The target is a calcineurin-like phosphoesterase domain-containing protein from Methylobacteriaceae.

Target sequence: MTHHNNLTPPRGTVWLVADTHFGHAGAIAHTDRPFRDVAEMDRLLIEAWNALVRPGDTVVHLGDFEWGHTPARAAEIFAALKGHKHLIVGNHDRARVTSLPWESVQERLTVHAEGRRIVCDHYPMRAWPGSFRGALHVHGHTHGSLPGTSQSCDVGVDGWGYAPARVTEVIARMAATPEQPEERRRARERHEEADTE

Starting minibinder sequence: MLTEKEIREKFAEIAKPQLEEAEKTLKETSEKGDEEELLNAYQSVSQGLLEFAQSEEAKKALKEEGLSESEFFGFSIEKQVELNKKFL

Predicted structure:
């Protein structure tokens, strides 16, 4: 098990993904996923991943990879997924998941891609390192229910067509989102108030 | 119960604008001769097709046609593979 604080990814496309929930029957009903059962969900999630990701690409999984499978089945799923995979641990990721041959396993990771600093955590953060200098934040956990901002985005499969999200598209979605992070909006408001005194 | 062929035909009708735009983009990018740019275009249009398959627009059309969402999603993946073979 290898830990990183920062990732400058190798060659290939960089993908961000979260909340696959392989094996998790409860996730289908709870998040209203359009799958009949676990077998169909697992198959379609694997196929969608592999239709996009190449063996030489980098995938950062922001947590909640799997729930409810045997260790052998979880290992089969992991091995079937293309790319050099890194894990950011979610609340459901137990030893069965964290012991798989990930390139790295940690609770938080800063990814450097496309000239941007991207702070990755399973949970959405209201404030993150470097946000005032333009650092971005990506997360999972909220299953598409938390709207993004100009600097933050849910990268869970529920908001990305049940597939990994290409990092350039995640950045583009944030750039097209007018709502600023709360911390930046509040700072601007205080500056504007001071100017009128 | 719809046959696989009928599902393909209904998918193609519902997704026609997205498929036409994807083909146009990949053809134009392919003609430039930059392999990295073509791969990036493929990954981008393919991601967009999967996102369309889960959009409210697609869900409304699926309900009107009586198509299952998982079958439609699986067919979207099949189209990505076809586009990959055609252009890459």
């Amino acid at each position: 098990m290898t830990h990183h604080n920062n990732l400058t990814p190798p060659r290939g496309t960089v993908w961000l993904v979260a909340d696959t929930h392989f094996g998790h029957a409860g996730a289908i009903a709870h998040t209203d996923r359009p799958f009949r059962d676990v077998a169909e969900m697992d198959r379609l999630l694997i196929e969608a991943w592999n239709a996009l990701v190449r063996p030489g690409d980098t995938v950062v999984h922001l947590g909640d990879f799997e729930w409810g499978h045997t260790p052998a089945r979880a290992a089969e799923i992991f091995a079937a997924l293309k790319g050099h995979k890194h894990l950011i641990v979610g609340n459901h990721d137990r030893a069965r998941v964290t012991s798989l041959p990930w390139e790295s396993v940690q609770e938080r990771l800063t990814v450097h891609a496309e000239g941007r600093r991207i702070v990755c955590d399973h949970y959405p953060m209201r404030a993150w390192p470097g946000s005032f200098r333009g650092a971005l934040h990506v997360h999972g956990h909220t299953h598409g229910s938390l709207p993004g901002t100009s600097q933050s985005c849910d990268v869970g499969v529920d908001g990305w067509g049940y597939a990994p999200a290409r990092v350039t598209e995640v950045i583009a979605r944030m750039a097209a989102t007018p709502e600023q992070p709360e911390e930046r909006r509040r700072a601007r408001e205080r500056h504007e108030e001071a100017d009128t005194e | 119960m719809l046959t696989e062929k009928e599902i393909r035909e209904k998918f193609a009708e519902i997704a026609k604008p997205q498929l036409e735009e994807a083909e146009k983009t990949l053809k134009e990018t392919s003609e430039k001769g930059d392999e990295e740019e073509l791969l990036n275009a493929y990954q981008s249009v393919s991601q967009g097709l999967l996102e369309f398959a889960q959009s409210e627009e697609a869900k409304k059309a699926l309900k009107e046609e009586g198509l299952s969402e998982s079958e439609f999603f699986g067919f979207s993946i099949e189209k990505q593979v076809e586009l990959n073979k055609k252009f890459l």

None of these binders has been made or tested, so all structures and binding effects are predictions.

## Design 1

Y42->G in helix 2, with I77->W and Q80->V in helix 4, likely makes the binder far looser than the starting design. Originally, binder Y42 hydrogen-bonds to the backbone of target A51, while I77 and Q80 rest on target E47, A48 and A51. The variant has no reliable pose. Glycine may leave a gap, and tryptophan may crowd the target helix.

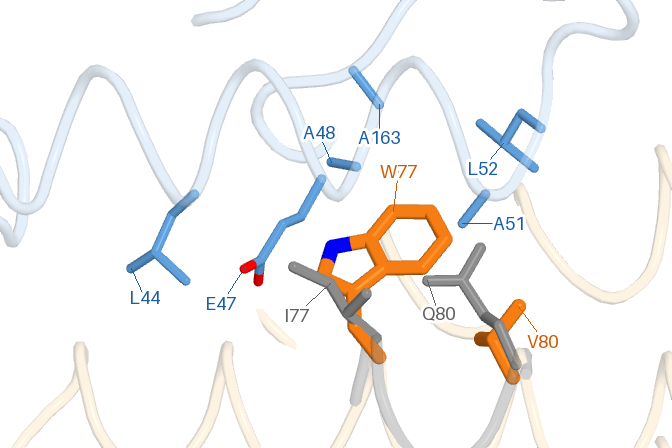
I77->W and Q80->V on the earlier pose, with old side chains gray, new ones orange and target residues, including E47, A48 and A51, blue. The close-ups each come from a single predicted structure, whose polar contacts are dashed; the description keeps to bonds found in a majority of the models.

## Design 2

The binder is modified through Q43->D, S70->R and I77->M, and its predicted affinity falls steeply. Binder Q43 had hydrogen-bonded to target T13 and L52, and binder S70 to target E40. The new placement is uncertain, but aspartate may suit target W15 poorly, and arginine may not fit where serine did.

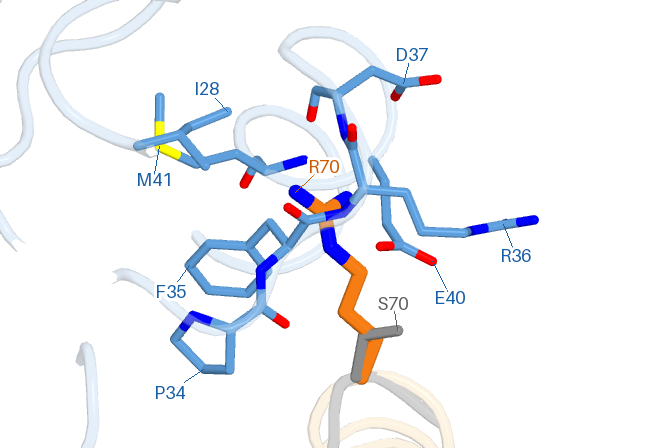
S70->R on the earlier pose, near target F35, R36 and E40.

## Design 3

L50->D, E51->Y and S70->Y are predicted to destabilize the complex greatly. They replace the leucine against target G161, the glutamate paired with target R173 and the serine beside target F35. No dependable pose emerges, though a lost salt bridge and added bulk are plausible costs.

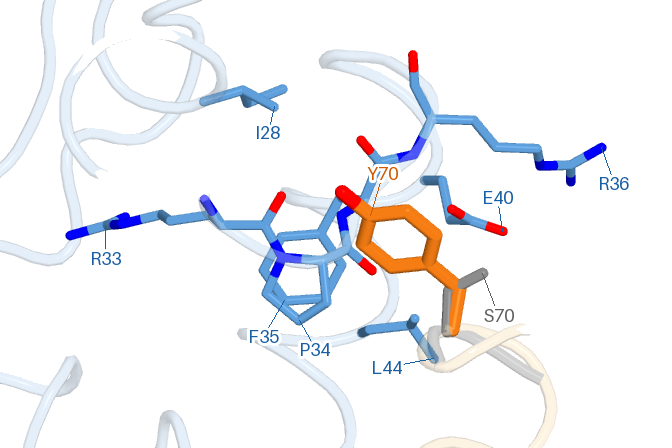
S70->Y on the earlier pose, near target P34, F35 and E40.

## Design 4

L39->E, F73->I and I77->N are a predicted loss for binding. In the starting design, binder F73 lies across target L44, A48, G161 and Y162. The variant cannot be placed with confidence, but a smaller residue at 73 and a polar one at 77 would probably cover this largely nonpolar surface less well.

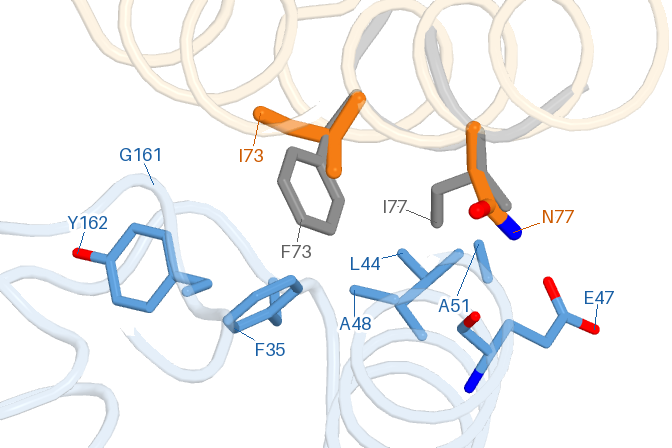
F73->I and I77->N on the earlier pose, near target L44, A48 and Y162.

## Design 5

N40->D, Q43->L and Q54->F, all in helix 2, likely make the binder far tighter. Binder D40 turns a marginal contact into a salt bridge with target R166. L43 gives up glutamine's hydrogen bonds but stays against target W15 and R166, and F54 reaches target P34 as well as G161 and Y162.

Charge pairing and nonpolar packing appear to outweigh losses elsewhere, including the bond from binder S44 to target E169, although no mutation can be credited alone. All three carry forward in the best design so far.

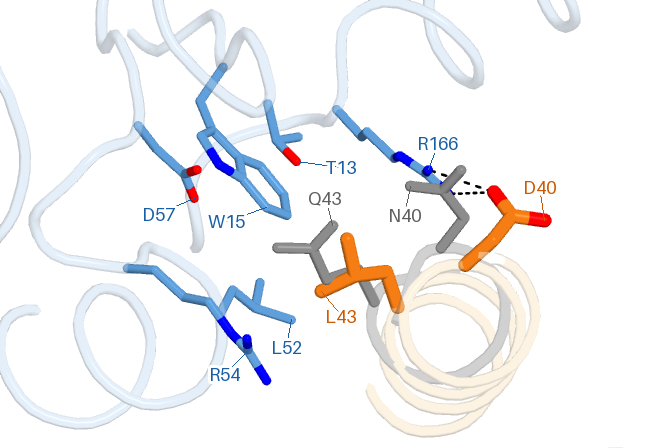
Q43->L and N40->D near target T13, W15 and R166.

## Design 6

With S44->T, F54->P, F73->L and N84->E, modelled affinity falls far below that of the best design so far. Binder T44 gains hydrogen bonds to target R166 and E169, and E84 pairs with target R54. However, binder P54 loses target P34, and L73 loses target A48 and G161. Reduced packing and proline's strain on a helix may outweigh the polar gains.

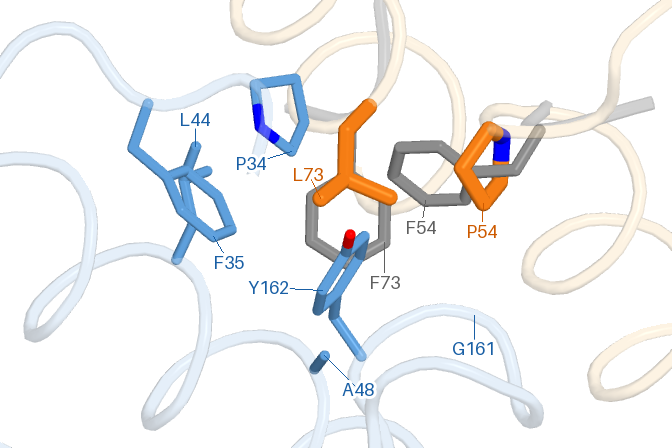
F73->L and F54->P near target P34, L44 and Y162.

## Design 7

The computed outcome of Q47->R, F54->Q and N84->R is a much less stable complex. Binder Q47 had only grazed target W160 and P164, N84 had no steady partner, and F54 had covered target P34, G161 and Y162. Without a reliable new pose, the contacts do not explain the result.

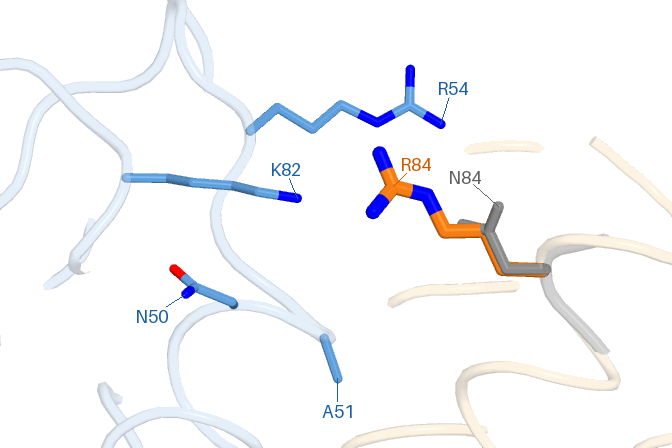
N84->R on the earlier pose, near target N50, A51, R54 and K82.

## Design 8

L50->P, F73->K and L88->A, the last at the binder's tail, are a large predicted loss for binding. Binder L50 and L88 had touched the target only lightly, whereas F73 had been well packed. The pose is unresolved, but proline may distort helix 2, and lysine would bring a charge to target F35 and L44.

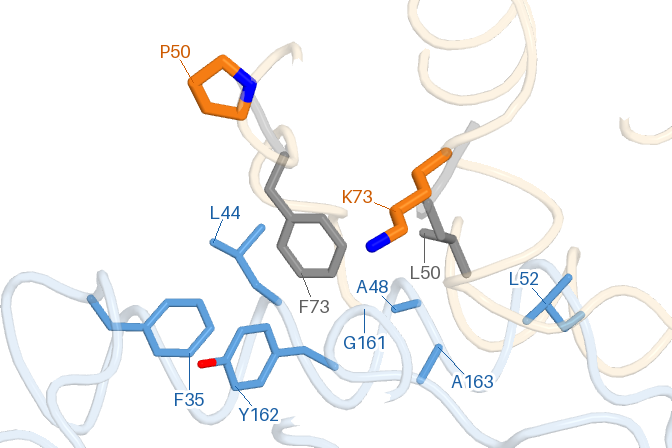
F73->K and L50->P on the earlier pose, near target L44, L52 and Y162.

## Design 9

L39->Y, L43->N and N84->S likely leave the binder far looser than the best design so far. Binder Y39 stays against target R54 and adds hydrogen bonds to target D57 and the L52 backbone. N43 keeps target W15 but loses R166, and S84 remains unengaged. The new bonds may not repay the loss of leucine's nonpolar surface at 43.

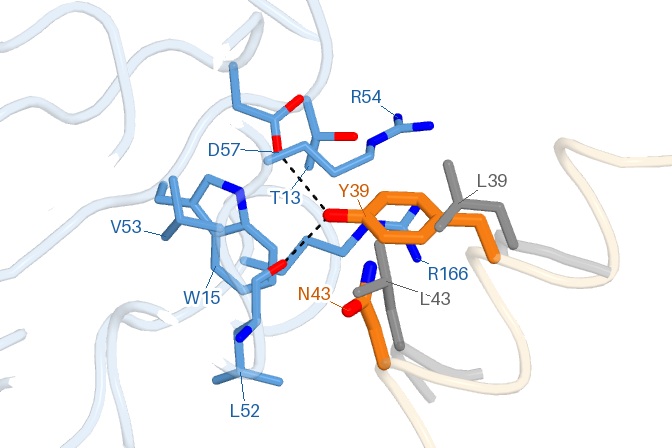
L39->Y and L43->N near target W15, R54, D57 and R166.

## Design 10

Helix 4 is modified through S70->M, G74->H and N84->E, and expected affinity drops sharply. Binder S70 had hydrogen-bonded to target E40, and G74 had skimmed target L44. No trustworthy pose results, possibly because the larger side chains hold the helix away from the target.

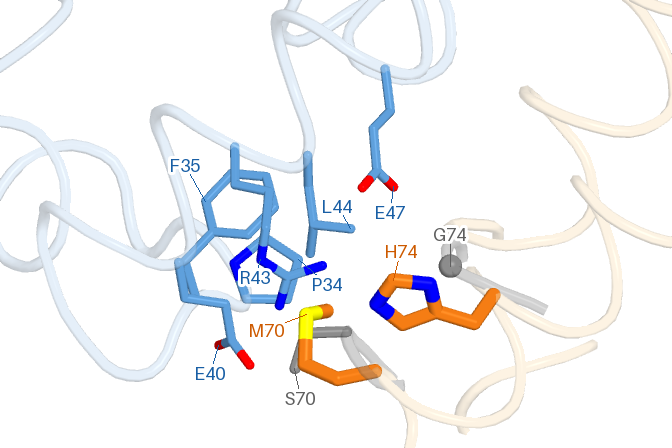
S70->M and G74->H near target F35, E40 and L44.

## Design 11

S46->V, F54->V and F73->M strongly destabilize the modelled complex. Binder V46 settles against target L52, but V54 loses target P34, and M73 loses target A48 and G161. Methionine gives up the same contacts as leucine in design 6, suggesting that nonpolar character alone does not replace the ring at 73.

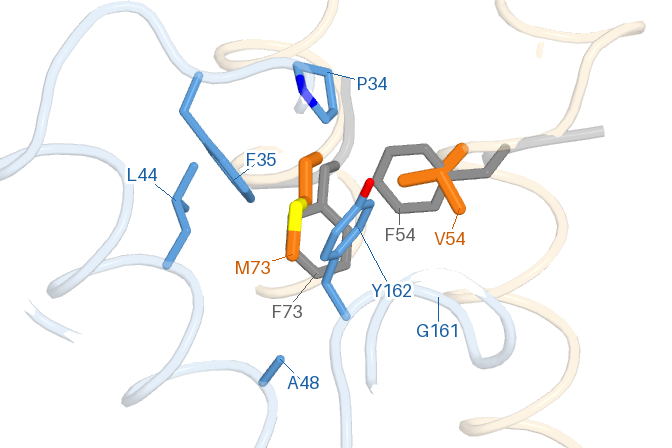
F73->M and F54->V near target P34, A48, G161 and Y162.

## Design 12

L43->D, Q47->N and F73->R amount to a heavy loss in predicted binding. Charges replace the leucine against target W15 and the phenylalanine against target L44 and Y162. The new contacts are uncertain, but burying charge at either site is probably costly.

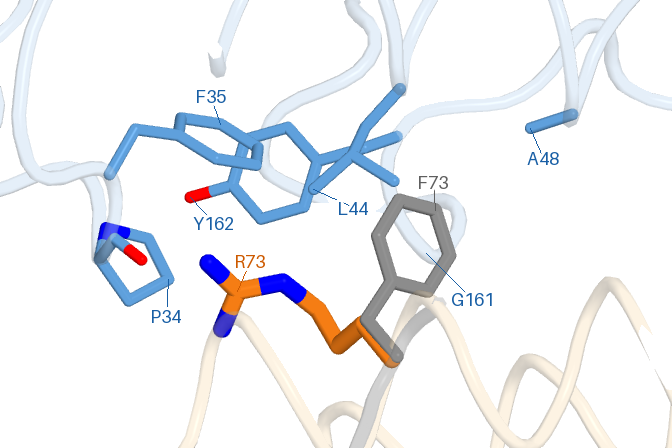
F73->R on the earlier pose, near target F35, L44 and Y162.

## Design 13

D40->E, S46->T, S70->T and L88->F likely make a much looser binder. Binder D40 and S70 had bonded to target R166 and E40, respectively, while S46 and L88 made only glancing contact. Every replacement is larger, so crowding is possible, but there is no reliable pose to show the cause.

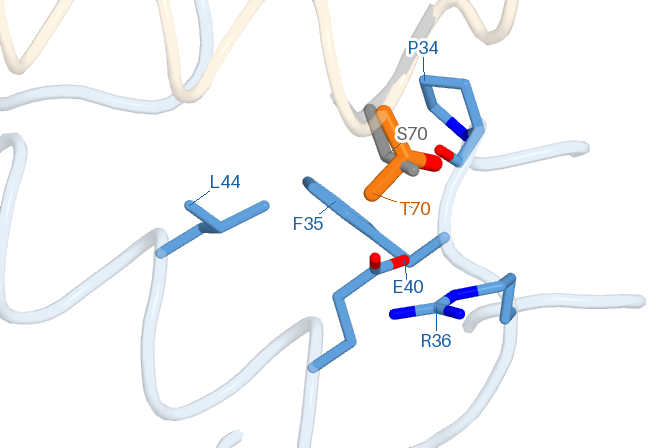
S70->T on the earlier pose, near target F35 and E40.

## Design 14

The binder is modified through Q47->R, Q80->A, V81->K and N84->R, and its predicted affinity rises. Where glutamine made little contact, binder R47 forms a salt bridge with target E169 and hydrogen-bonds to the backbone of target W160 and P164. A80 loses contact, K81 leans on target A51, and R84 bonds to the backbone of target N50 and A51 despite the nearby positive charge of target K82.

Arginine's reach and hydrogen-bond donors plausibly suit these backbone sites, although design 7 shows that the arginines do not guarantee a predicted gain. All four mutations carry forward.

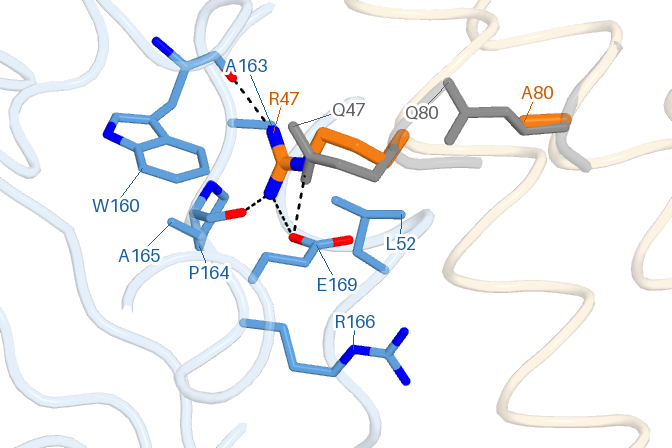
Q47->R and Q80->A near target W160, P164 and E169.

## Design 15

D40->S, R47->Q, F54->Q and F73->Y are predicted to destabilize the complex severely. The salt bridges to target R166 and E169 disappear, and binder Q54 has no steady partner. Y73 leaves the nonpolar patch and merely brushes target E169 and R173, which suggests that the whole binder shifts.

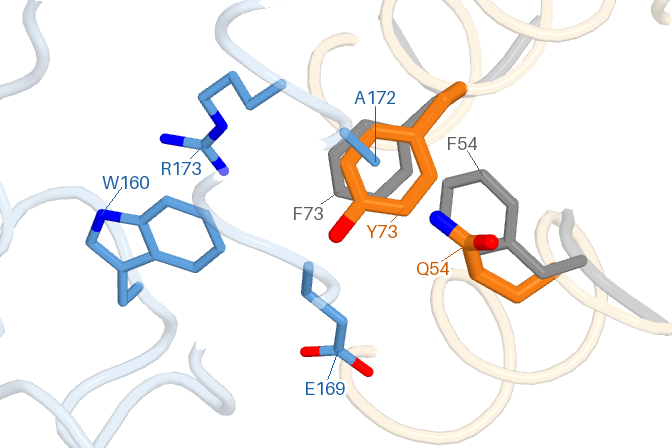
F73->Y and F54->Q near target W160, E169 and R173, with the old binder laid onto the new pose.

## Design 16

R47->E, L50->R and E69->D are a large computed loss for binding. Binder E47 pairs with target R166 but lies near the like-charged target E169. R50 adds contact with target A163, while D69 nearly loses target P34. Binder D40 and E51 also lose their salt bridges, so the altered charges may disrupt pairing along helix 2.

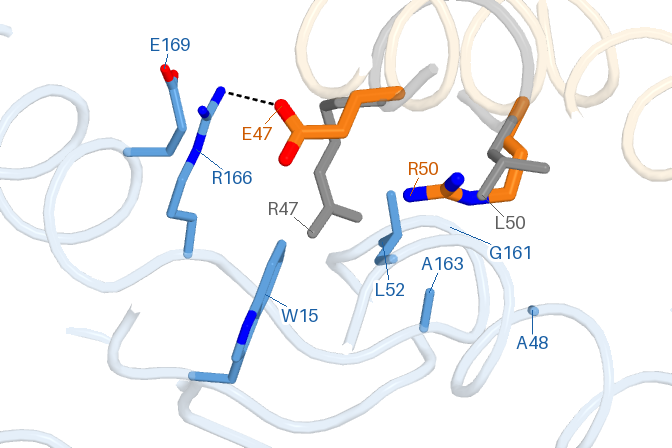
R47->E and L50->R near target L52, R166 and E169.

## Design 17

For F54->Q, E69->Q and G74->A, predicted affinity is up on the best design so far. Binder A74 packs against target L44, which glycine only skimmed, and Q69 stays on target P34. Q54 retains only target Y162. Elsewhere, binder S44 gains a hydrogen bond to target R166, and L50 leaves target L52.

Alanine may fill a small gap and steady helix 4, though its effect is not isolated. All three mutations carry forward, so the ring at 54 appears dispensable here.

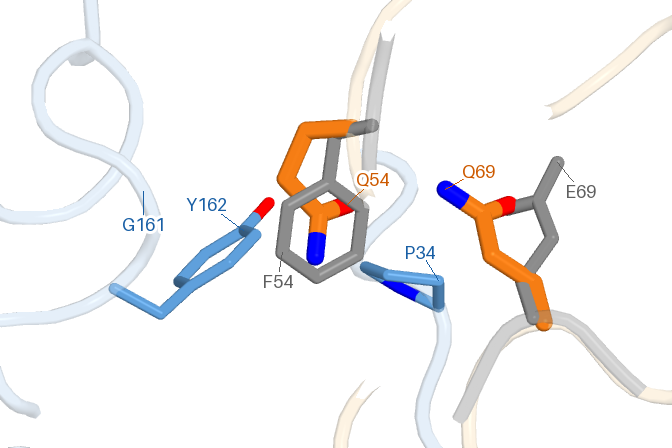
F54->Q and E69->Q near target P34, G161 and Y162.

## Design 18

L43->F, Q54->R and E71->K likely make the binder looser. Binder F43 and R54 keep the partners of the residues they replace, but K71 loses the salt bridge to target R36, and S44 loses its bond to target R166. The charge reversal is a plausible contributor.

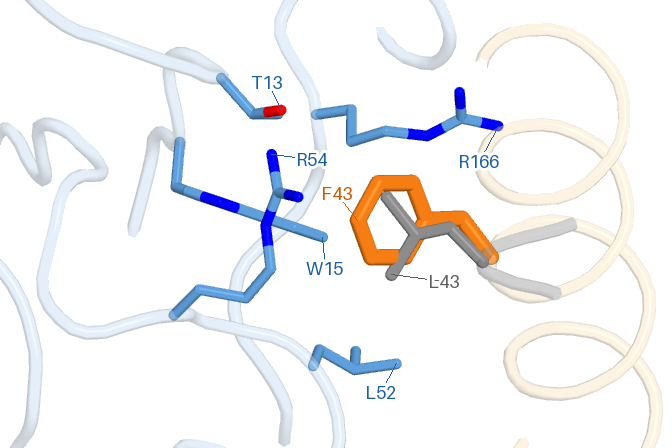
L43->F near target W15, L52 and R166.

## Interface preferences

Design 17 is the best overall, with a confidently modelled interface and predicted binding far better than at the start. It carries N40->D, Q43->L, Q47->R, E69->Q, G74->A, Q80->A, V81->K and N84->R.

Final sequence: MLTEKEIREKFAEIAKPQLEEAEKTLKETSEKGDEEELLDAYLSVSRGLLEFAQSEEAKKALKEEGLSQSEFFAFSIEKAKELRKKFL

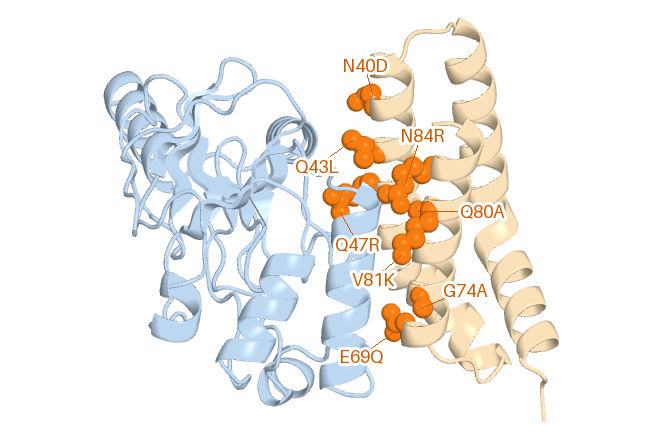
The final complex, with the target pale blue, the binder pale orange and side chains that differ from the start as orange spheres.

On binder helix 2, the predictions favor complementary charges: D40 for target R166, R47 for target E169 and E51 for target R173. They also favor leucine at 43 against target W15 and L52, with binder Y42 bonding to the backbone of target A51. Position 54 accepts phenylalanine or glutamine, depending on context.

On helix 4, they favor phenylalanine at 73 across target F35, L44, A48, G161 and Y162, supported by a small residue at 74 and isoleucine at 77. Around this patch, the small polar S70 bonds to target E40, the acidic E71 pairs with target R36, and the long R84 reaches the target backbone.

The predictions disfavor designs with polar or charged residues at binder positions 43 or 73, anything larger than serine at 70, proline in helix 2, or reversed charges at 47 or 71. These preferences are inferred from grouped mutations, and context matters: every mutation of design 7, a large predicted loss, is present in the final sequence.